# Editing a minibinder against an archaeal muconolactone isomerase domain-containing protein

The target is a muconolactone isomerase domain-containing protein from Archaea.

Target sequence: MARFLILWRVDTMKVPESPEEQMTLSTKLMNMVKEDLKRGMLDWGGFVGGHVGYAIAEGTEQEIALALAKYSPYIKFKVNPVLSVSQVDEIMKAMSKA

Starting binder sequence: MTIRELMLEAFALMTRRLHLKRAGEDETEVRRQIERVKAEAEAKIAEEGDEEAAGIVAMHEMMMGTGTEDSDRADAIYDNN

In silico complex, binder last:
């Protein structure tokens, strides 16, 4: 079990050309995000400029990869392992015992 | 122009901007056009209190970006990580 900071970006090469299709796709993707939040994704946000944002999630690398695969091909991701507060605390405790 | 007509024009301009970006071409004029059309649409949406239209514009920007310095900064954050 690890925690990840995930950056997401709409793949401009995959965006449909019709405004109506753009709206349909964005609605579908947002509903998928809402379902992921219900199922345990810790946070999701968009940068003010749009089309880029972040998510926080926990799991194995395989579980994260599978969860992100459903957004293909429209969303690209960069997945970064991060430390939780409790992991940082354990490191600090270990250092004080060295 | 109606709110709907302005929104459709703005969305078409944002698509044209995307094509220019993909081609590595100058986006200056289309960004200026987007700014004008979106400002008019947003003013009309606010004047008429059209919350549905406001939501549609916001959701479209989430996918397409704002086409502004804010969207450039968002791209830079992603590209540098």
């Amino acid at each position: 079990m690890a925690r990840f900071l995930i950056l997401w970006r709409v793949d401009t090469m995959k965006v449909p050309e019709s405004p109506e299709e753009q709206m349909t796709l964005s609605t579908k993707l947002m509903n998928m995000v809402k379902e992921d939040l219900k199922r345990g994704m810790l946070d999701w946000g968009g940068f003010v400029g749009g089309h880029v944002g972040y998510a926080i999630a926990e799991g194995t690398e395989q579980e994260i990869a599978l969860a992100l695969a459903k957004y293909s091909p429209y969303i690209k991701f960069k997945v970064n392992p991060v430390l939780s507060v409790s992991q940082v605390d354990e490191i600090m405790k270990a250092m004080s015992k060295a | 122009m109606t709110i709907r007509e302005l929104m459709l024009e703005a969305f078409a301009l944002m698509t044209r901007r995307l094509h220019l970006k993909r081609a590595g071409e100058d986006e200056t004029e289309v960004r200026r056009q987007i700014e004008r059309v979106k400002a008019e649409a947003e003013a009309k949406i606010a004047e008429e209190g059209d919350e549905e239209a406001a939501g549609i514009v916001a959701m479209h920007e989430m996918m397409m970006g704002t086409g502004t310095e804010d969207s450039d900064r968002a791209d830079a954050i992603y590209d540098n990580n």

Every structure and binding outcome here is computed from models of the complex, not measured.

## Thr15 to asparagine and Ile56 to phenylalanine

With asparagine in place of Thr15 and phenylalanine in place of Ile56, the binder is computed to fare about the same. In helix 1, position 15 trades a hydrogen bond to target Gln22 for one to target His51. In helix 3, Phe56 loses isoleucine's contact with target Met23, and the binder shifts. The starting design remains the template, the best design so far and the base for further edits.

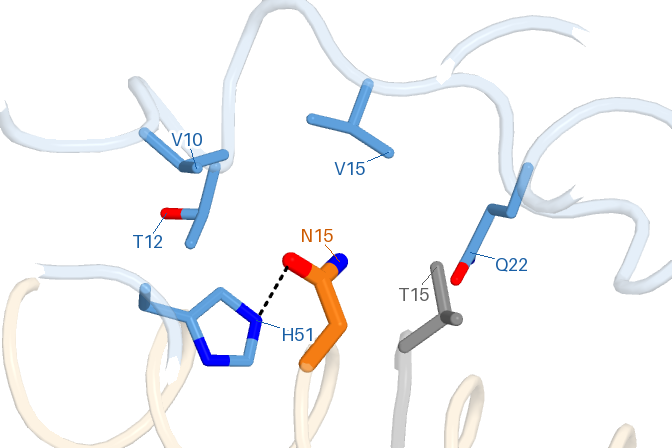
Asparagine (orange) in place of Thr15 (gray, overlaid on the new pose), with target Thr12, Gln22 and His51 (blue). In every panel, a dashed line is a polar contact in that particular model; a bond that most other predictions lack is treated as absent in the text.

## Leu18 to histidine

Histidine in place of Leu18, in helix 1, is computed to be favorable. Both side chains rest against target Thr12, but the more polar ring may better suit threonine's hydroxyl. Nearby, binder Arg22 gains a hydrogen bond to that threonine. This variant becomes the template.

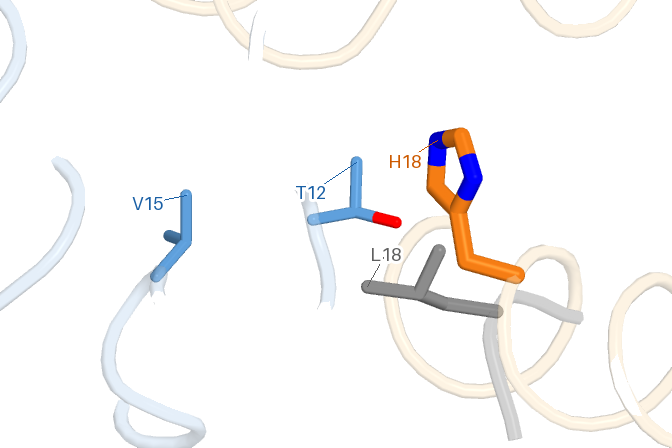
Histidine in place of Leu18, with target Thr12 and Val15.

## Tyr78 to phenylalanine

Phenylalanine in place of Tyr78, in helix 4, is computed to be neutral. The ring keeps its contacts with target Leu7, Trp8, Arg9, Val52 and Lys78 and adds Lys76, suggesting that tyrosine's hydroxyl contributes little. The template keeps tyrosine.

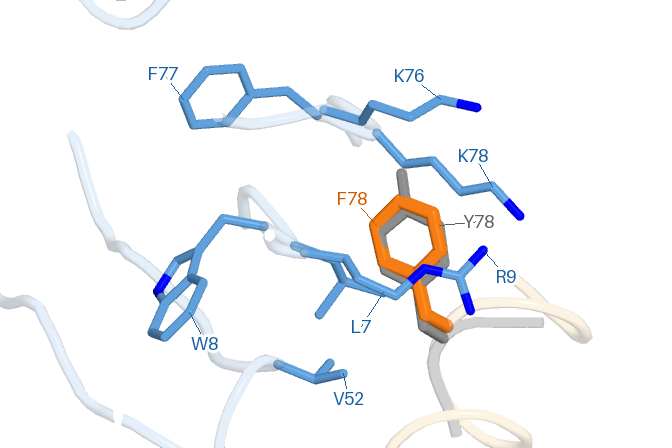
Phenylalanine in place of Tyr78, with target Leu7, Trp8, Arg9, Val52 and Lys78.

## Asp70 to histidine

A variant with histidine in place of Asp70 is computed to be strongly unfavorable. Either residue touches target Val48 from helix 4, but the binder shifts, and its helix 1 loses hydrogen bonds to target Glu17 and Thr12. The local contact does not explain this movement.

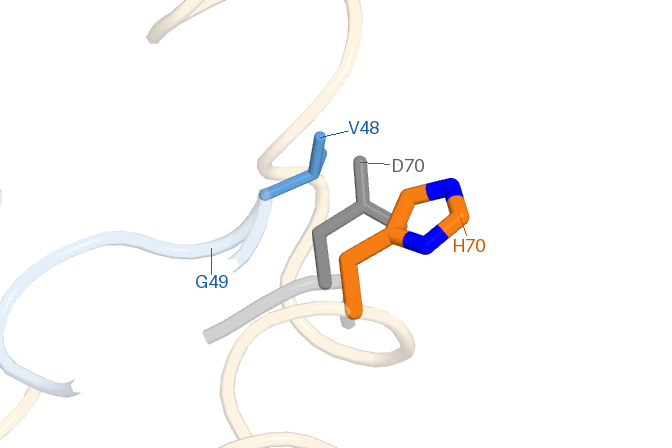
Histidine in place of Asp70, with target Val48 and Gly49.

## Lys21 to tyrosine and Met63 to leucine

Together, tyrosine in place of Lys21 and leucine in place of Met63 are computed to be favorable. Position 21, in helix 1, has no lasting target contact before or after. In helix 3, Leu63 retains target Val10, Leu25 and Ser26, leaves Val15 and Gln22, and reaches Leu29.

A branched hydrocarbon plausibly suits this largely nonpolar patch, though neither edit can be credited alone. Both enter the template.

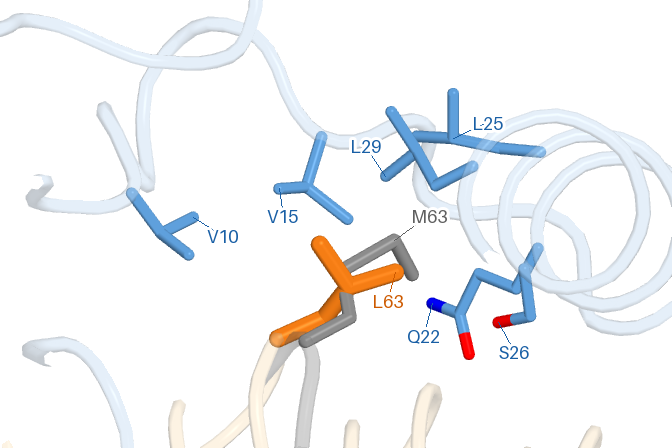
Leucine in place of Met63, with target Val10, Leu25, Ser26 and Leu29.

## Tyr78 to phenylalanine, revisited

On the updated template, phenylalanine in place of Tyr78 is again computed to be neutral. It covers the same target strands as tyrosine, adds target Lys76 and keeps the hydrogen bond from its backbone to target Lys78, which needs no hydroxyl. Tyrosine stays.

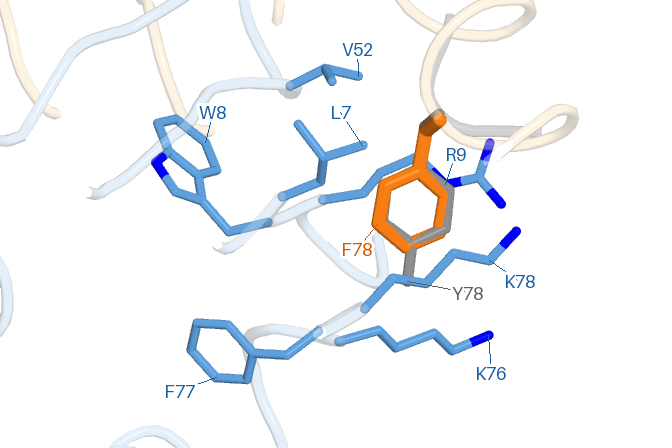
Phenylalanine in place of Tyr78, with target Leu7, Val52, Lys76 and Lys78.

## Asp79 to arginine

Arginine in place of Asp79, in helix 4, is computed to make little difference. Reversing the charge removes a salt bridge to target Arg9, while the residue's backbone forms a hydrogen bond to target Lys78. That bridge appears dispensable, perhaps because binder Asp75 also pairs with target Arg9. The template is unchanged.

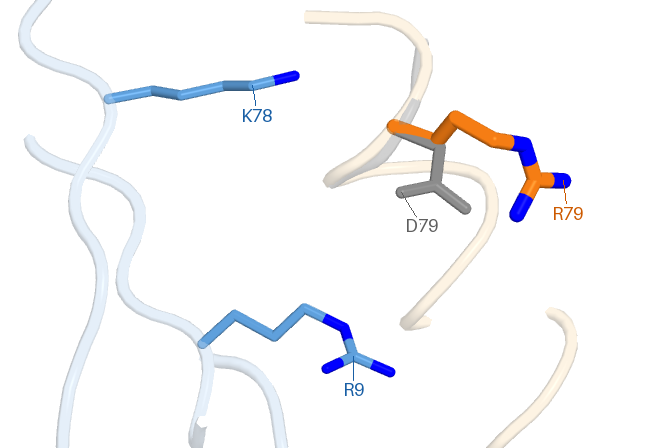
Arginine in place of Asp79, with target Arg9 and Lys78.

## Leu63 to aspartate

Aspartate in place of Leu63 is computed to be strongly unfavorable, and the binder can no longer be placed reliably. Leucine sits among target Val10, Leu25, Ser26 and Leu29. Burying a carboxylate there would probably strip away its water with little compensation.

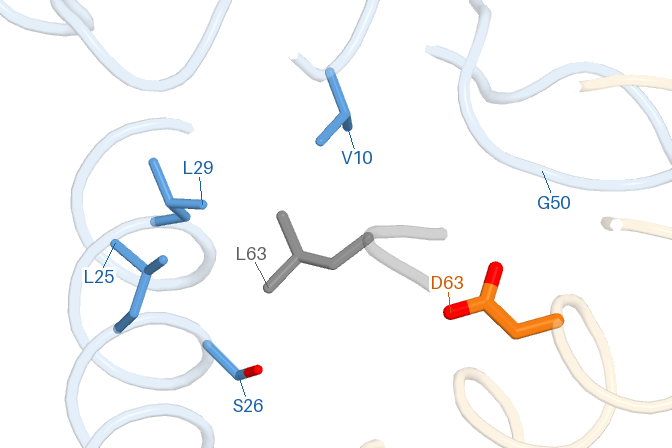
Aspartate in place of Leu63, overlaid on the template's pose, with target Val10, Leu25 and Leu29.

## His60 to asparagine

Putting asparagine in place of His60, in helix 3, is computed to be unfavorable. Asparagine keeps the hydrogen bond to target Gln22 and adds one to target Ser26, but loses histidine's packing against the glutamine. The ring's fit may be worth more than an added hydrogen bond.

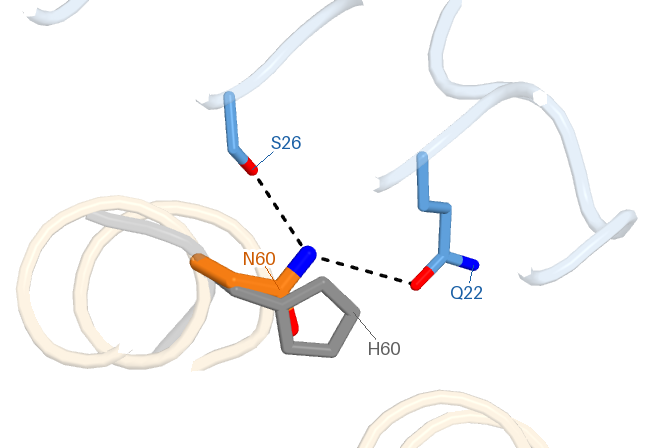
Asparagine in place of His60, with target Gln22 and Ser26.

## Met7 to phenylalanine

In helix 1, phenylalanine in place of Met7 is computed to be unfavorable. Methionine lies against target Met23, whereas the ring meets target Pro19. Neighboring binder Leu8 gives up target Pro19, Glu20 and Met23 for Glu17, so the stiffer side chain seems to disturb how this helix sits.

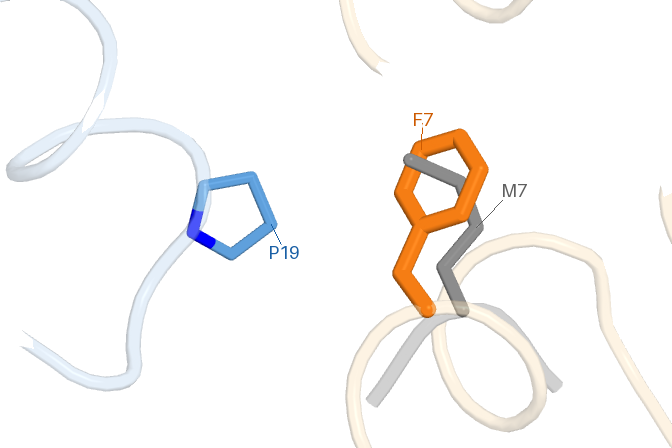
Phenylalanine in place of Met7, with the old binder overlaid on the new pose and target Pro19 drawn.

## Glu61 to isoleucine

Isoleucine in place of Glu61, in helix 3, is computed to be strongly unfavorable. Glutamate only grazes target Gly50, and isoleucine only grazes target Gly50 and His51, so direct contacts explain little. The cost may be indirect: binder His19 loses its hydrogen bond to target Glu17, and binder Ile56 leaves target Thr27 and Met30.

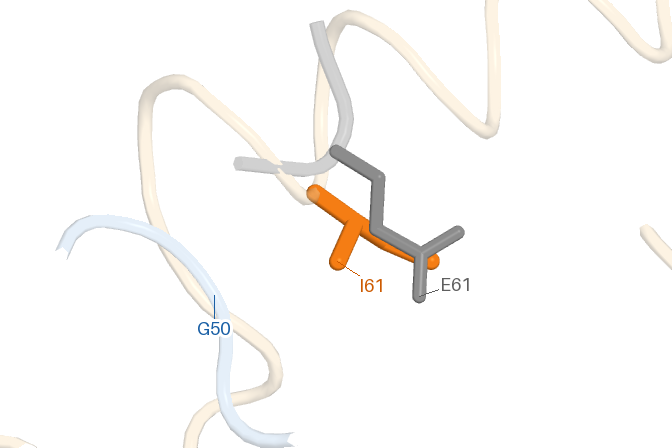
Isoleucine in place of Glu61, with target Gly50.

## Leu63 to arginine and Ala74 to glycine

Combining arginine in place of Leu63 with glycine in place of Ala74 is computed to be highly unfavorable, with no dependable model of the complex. Arginine would bring charge into leucine's nonpolar site. Glycine removes the methyl group that touches target Phe47 and Val52, and may loosen helix 4. Either could be responsible, although the first echoes aspartate at position 63.

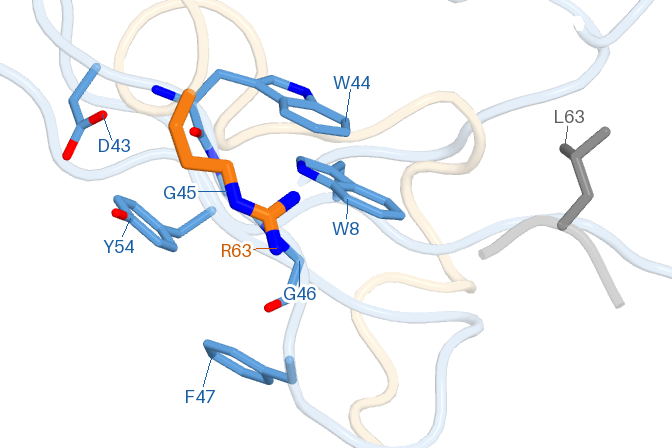
Arginine in place of Leu63, overlaid on the template's pose, with target Trp8, Trp44 and Phe47.

## His60 to tyrosine and Asp79 to leucine

The variant with tyrosine in place of His60 and leucine in place of Asp79 is computed to be strongly unfavorable, and its placement is uncertain. Tyrosine may be too large for histidine's spot beside target Gln22, and leucine cannot form a salt bridge with target Arg9. Because position 79 tolerates arginine, suspicion leans toward the tyrosine, but neither edit is tested alone.

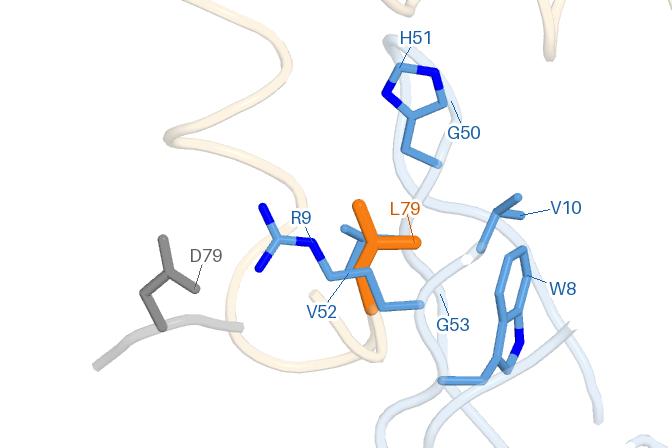
Leucine in place of Asp79, overlaid on the template's pose, with target Arg9, His51 and Val52.

## Met59 to phenylalanine

Phenylalanine in place of Met59, in helix 3, is computed to be favorable. The ring keeps target Leu29 and Met30, leaves Ser26 and Trp44, and reaches Val33. Its broad face probably suits this hydrophobic stretch of target helix. Next door, binder His60 switches its hydrogen bond from target Gln22 to Ser26. Phe59 joins the template.

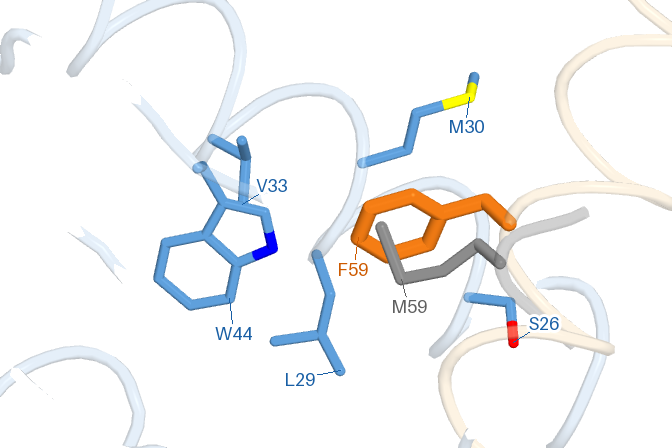
Phenylalanine in place of Met59, with target Leu29, Met30 and Val33.

## His19 to asparagine and Ile56 to tryptophan

Asparagine in place of His19, paired with tryptophan in place of Ile56, is computed to be strongly unfavorable. In helix 1, position 19 exchanges its hydrogen bond to target Glu17 for bonds to target Thr12 and Met13. Trp56 finds no steady partner, whereas isoleucine touches target Thr27 and Met30. The binder shifts, and the new bonds apparently fail to repay what is lost.

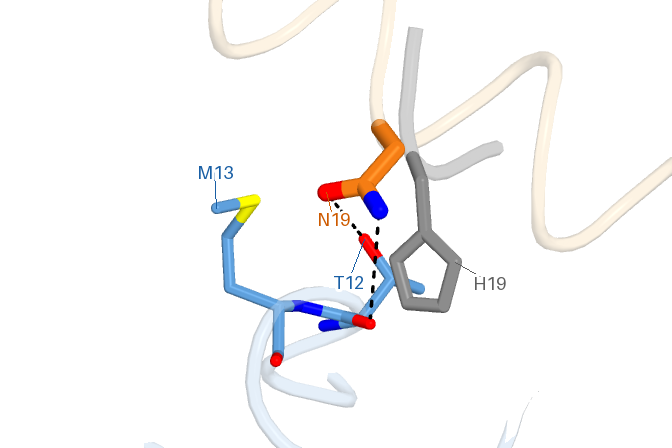
Asparagine in place of His19, with the old binder overlaid on the new pose and target Thr12 and Met13 drawn.

## Met64 to glycine and Ser71 to phenylalanine

Glycine in place of Met64 and phenylalanine in place of Ser71 are jointly computed to be highly unfavorable. In helix 3, glycine loses methionine's contact with target Val15. In helix 4, Phe71 meets target His51 but forfeits serine's hydrogen bond to the backbone of target Gly49. Binder Thr66, Asp70 and Ala74 also lose contacts along that loop, suggesting a poorer fit, though the edits' effects cannot be separated.

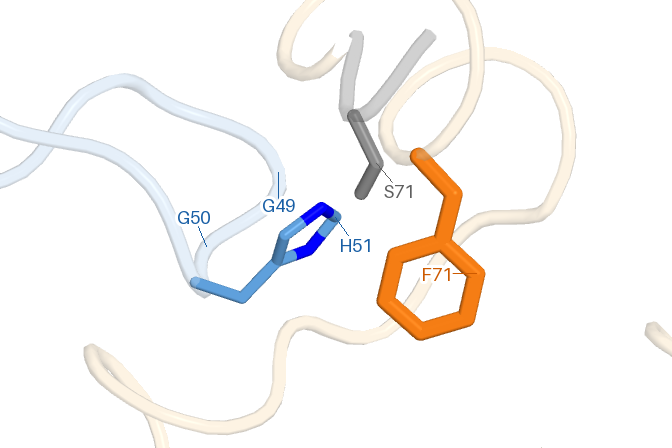
Phenylalanine in place of Ser71, with target Gly49, Gly50 and His51.

## Ala74 to lysine

Lysine in place of Ala74, in helix 4, is computed to be unfavorable. It keeps target Val52 and forms a hydrogen bond to the backbone of target Val48, but loses target Phe47. Binder Thr66 and Asp70 also lose contacts with this loop, which the longer side chain may crowd.

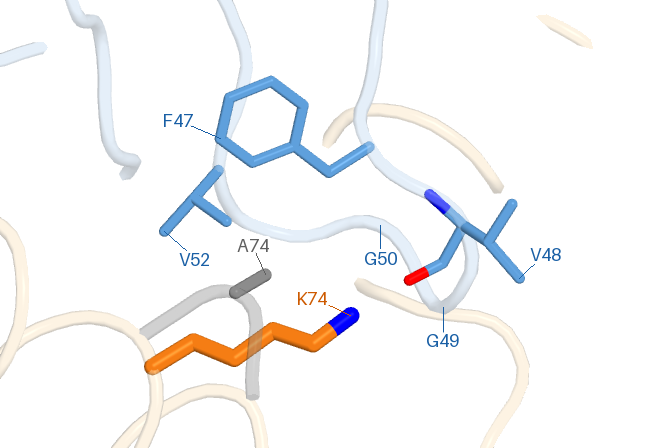
Lysine in place of Ala74, with target Phe47, Val48 and Val52.

## The final design

The best design carries His18, Tyr21, Phe59 and Leu63, and its predicted binding is far more favorable than the starting design's, with a confidently modeled interface.

Final binder sequence: MTIRELMLEAFALMTRRHHLYRAGEDETEVRRQIERVKAEAEAKIAEEGDEEAAGIVAFHEMLMGTGTEDSDRADAIYDNN

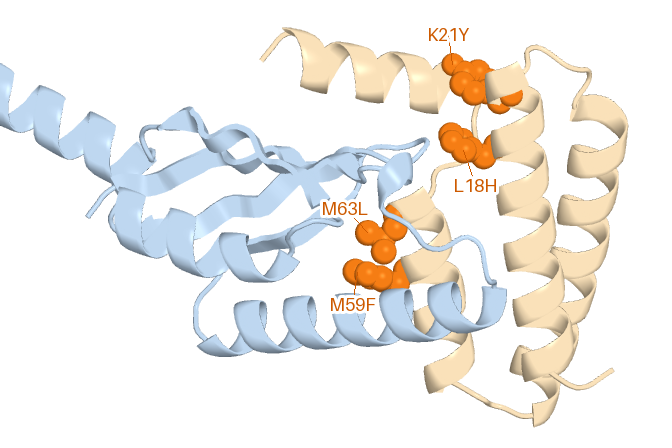
The final complex, with the target pale blue, the binder pale orange and the changed side chains as orange spheres.

## What this target wants from a binder

The predictions favor a hydrophobic face on binder helix 3: leucine at 63 against target Trp8, Val10 and Leu29, phenylalanine at 59 against target Leu29, Met30 and Val33, and isoleucine at 56 beside them. Histidine at 60 combines packing with hydrogen bonding. On helix 1, they favor flexible methionine at 7 against target Met23, and histidines at 18 and 19 by target Thr12 and Glu17.

Along the target loop from Phe47 to His51, the models prefer the binder's compact Asp70, Ser71 and Ala74. Either tyrosine or phenylalanine at 78 covers the target's strands, and position 79 need not be acidic.

The predictions argue against charge at binder position 63, histidine at 70, a long side chain at 74 and isoleucine at 61, even though that position hardly meets the target. They also caution against gaining a hydrogen bond at the expense of existing packing.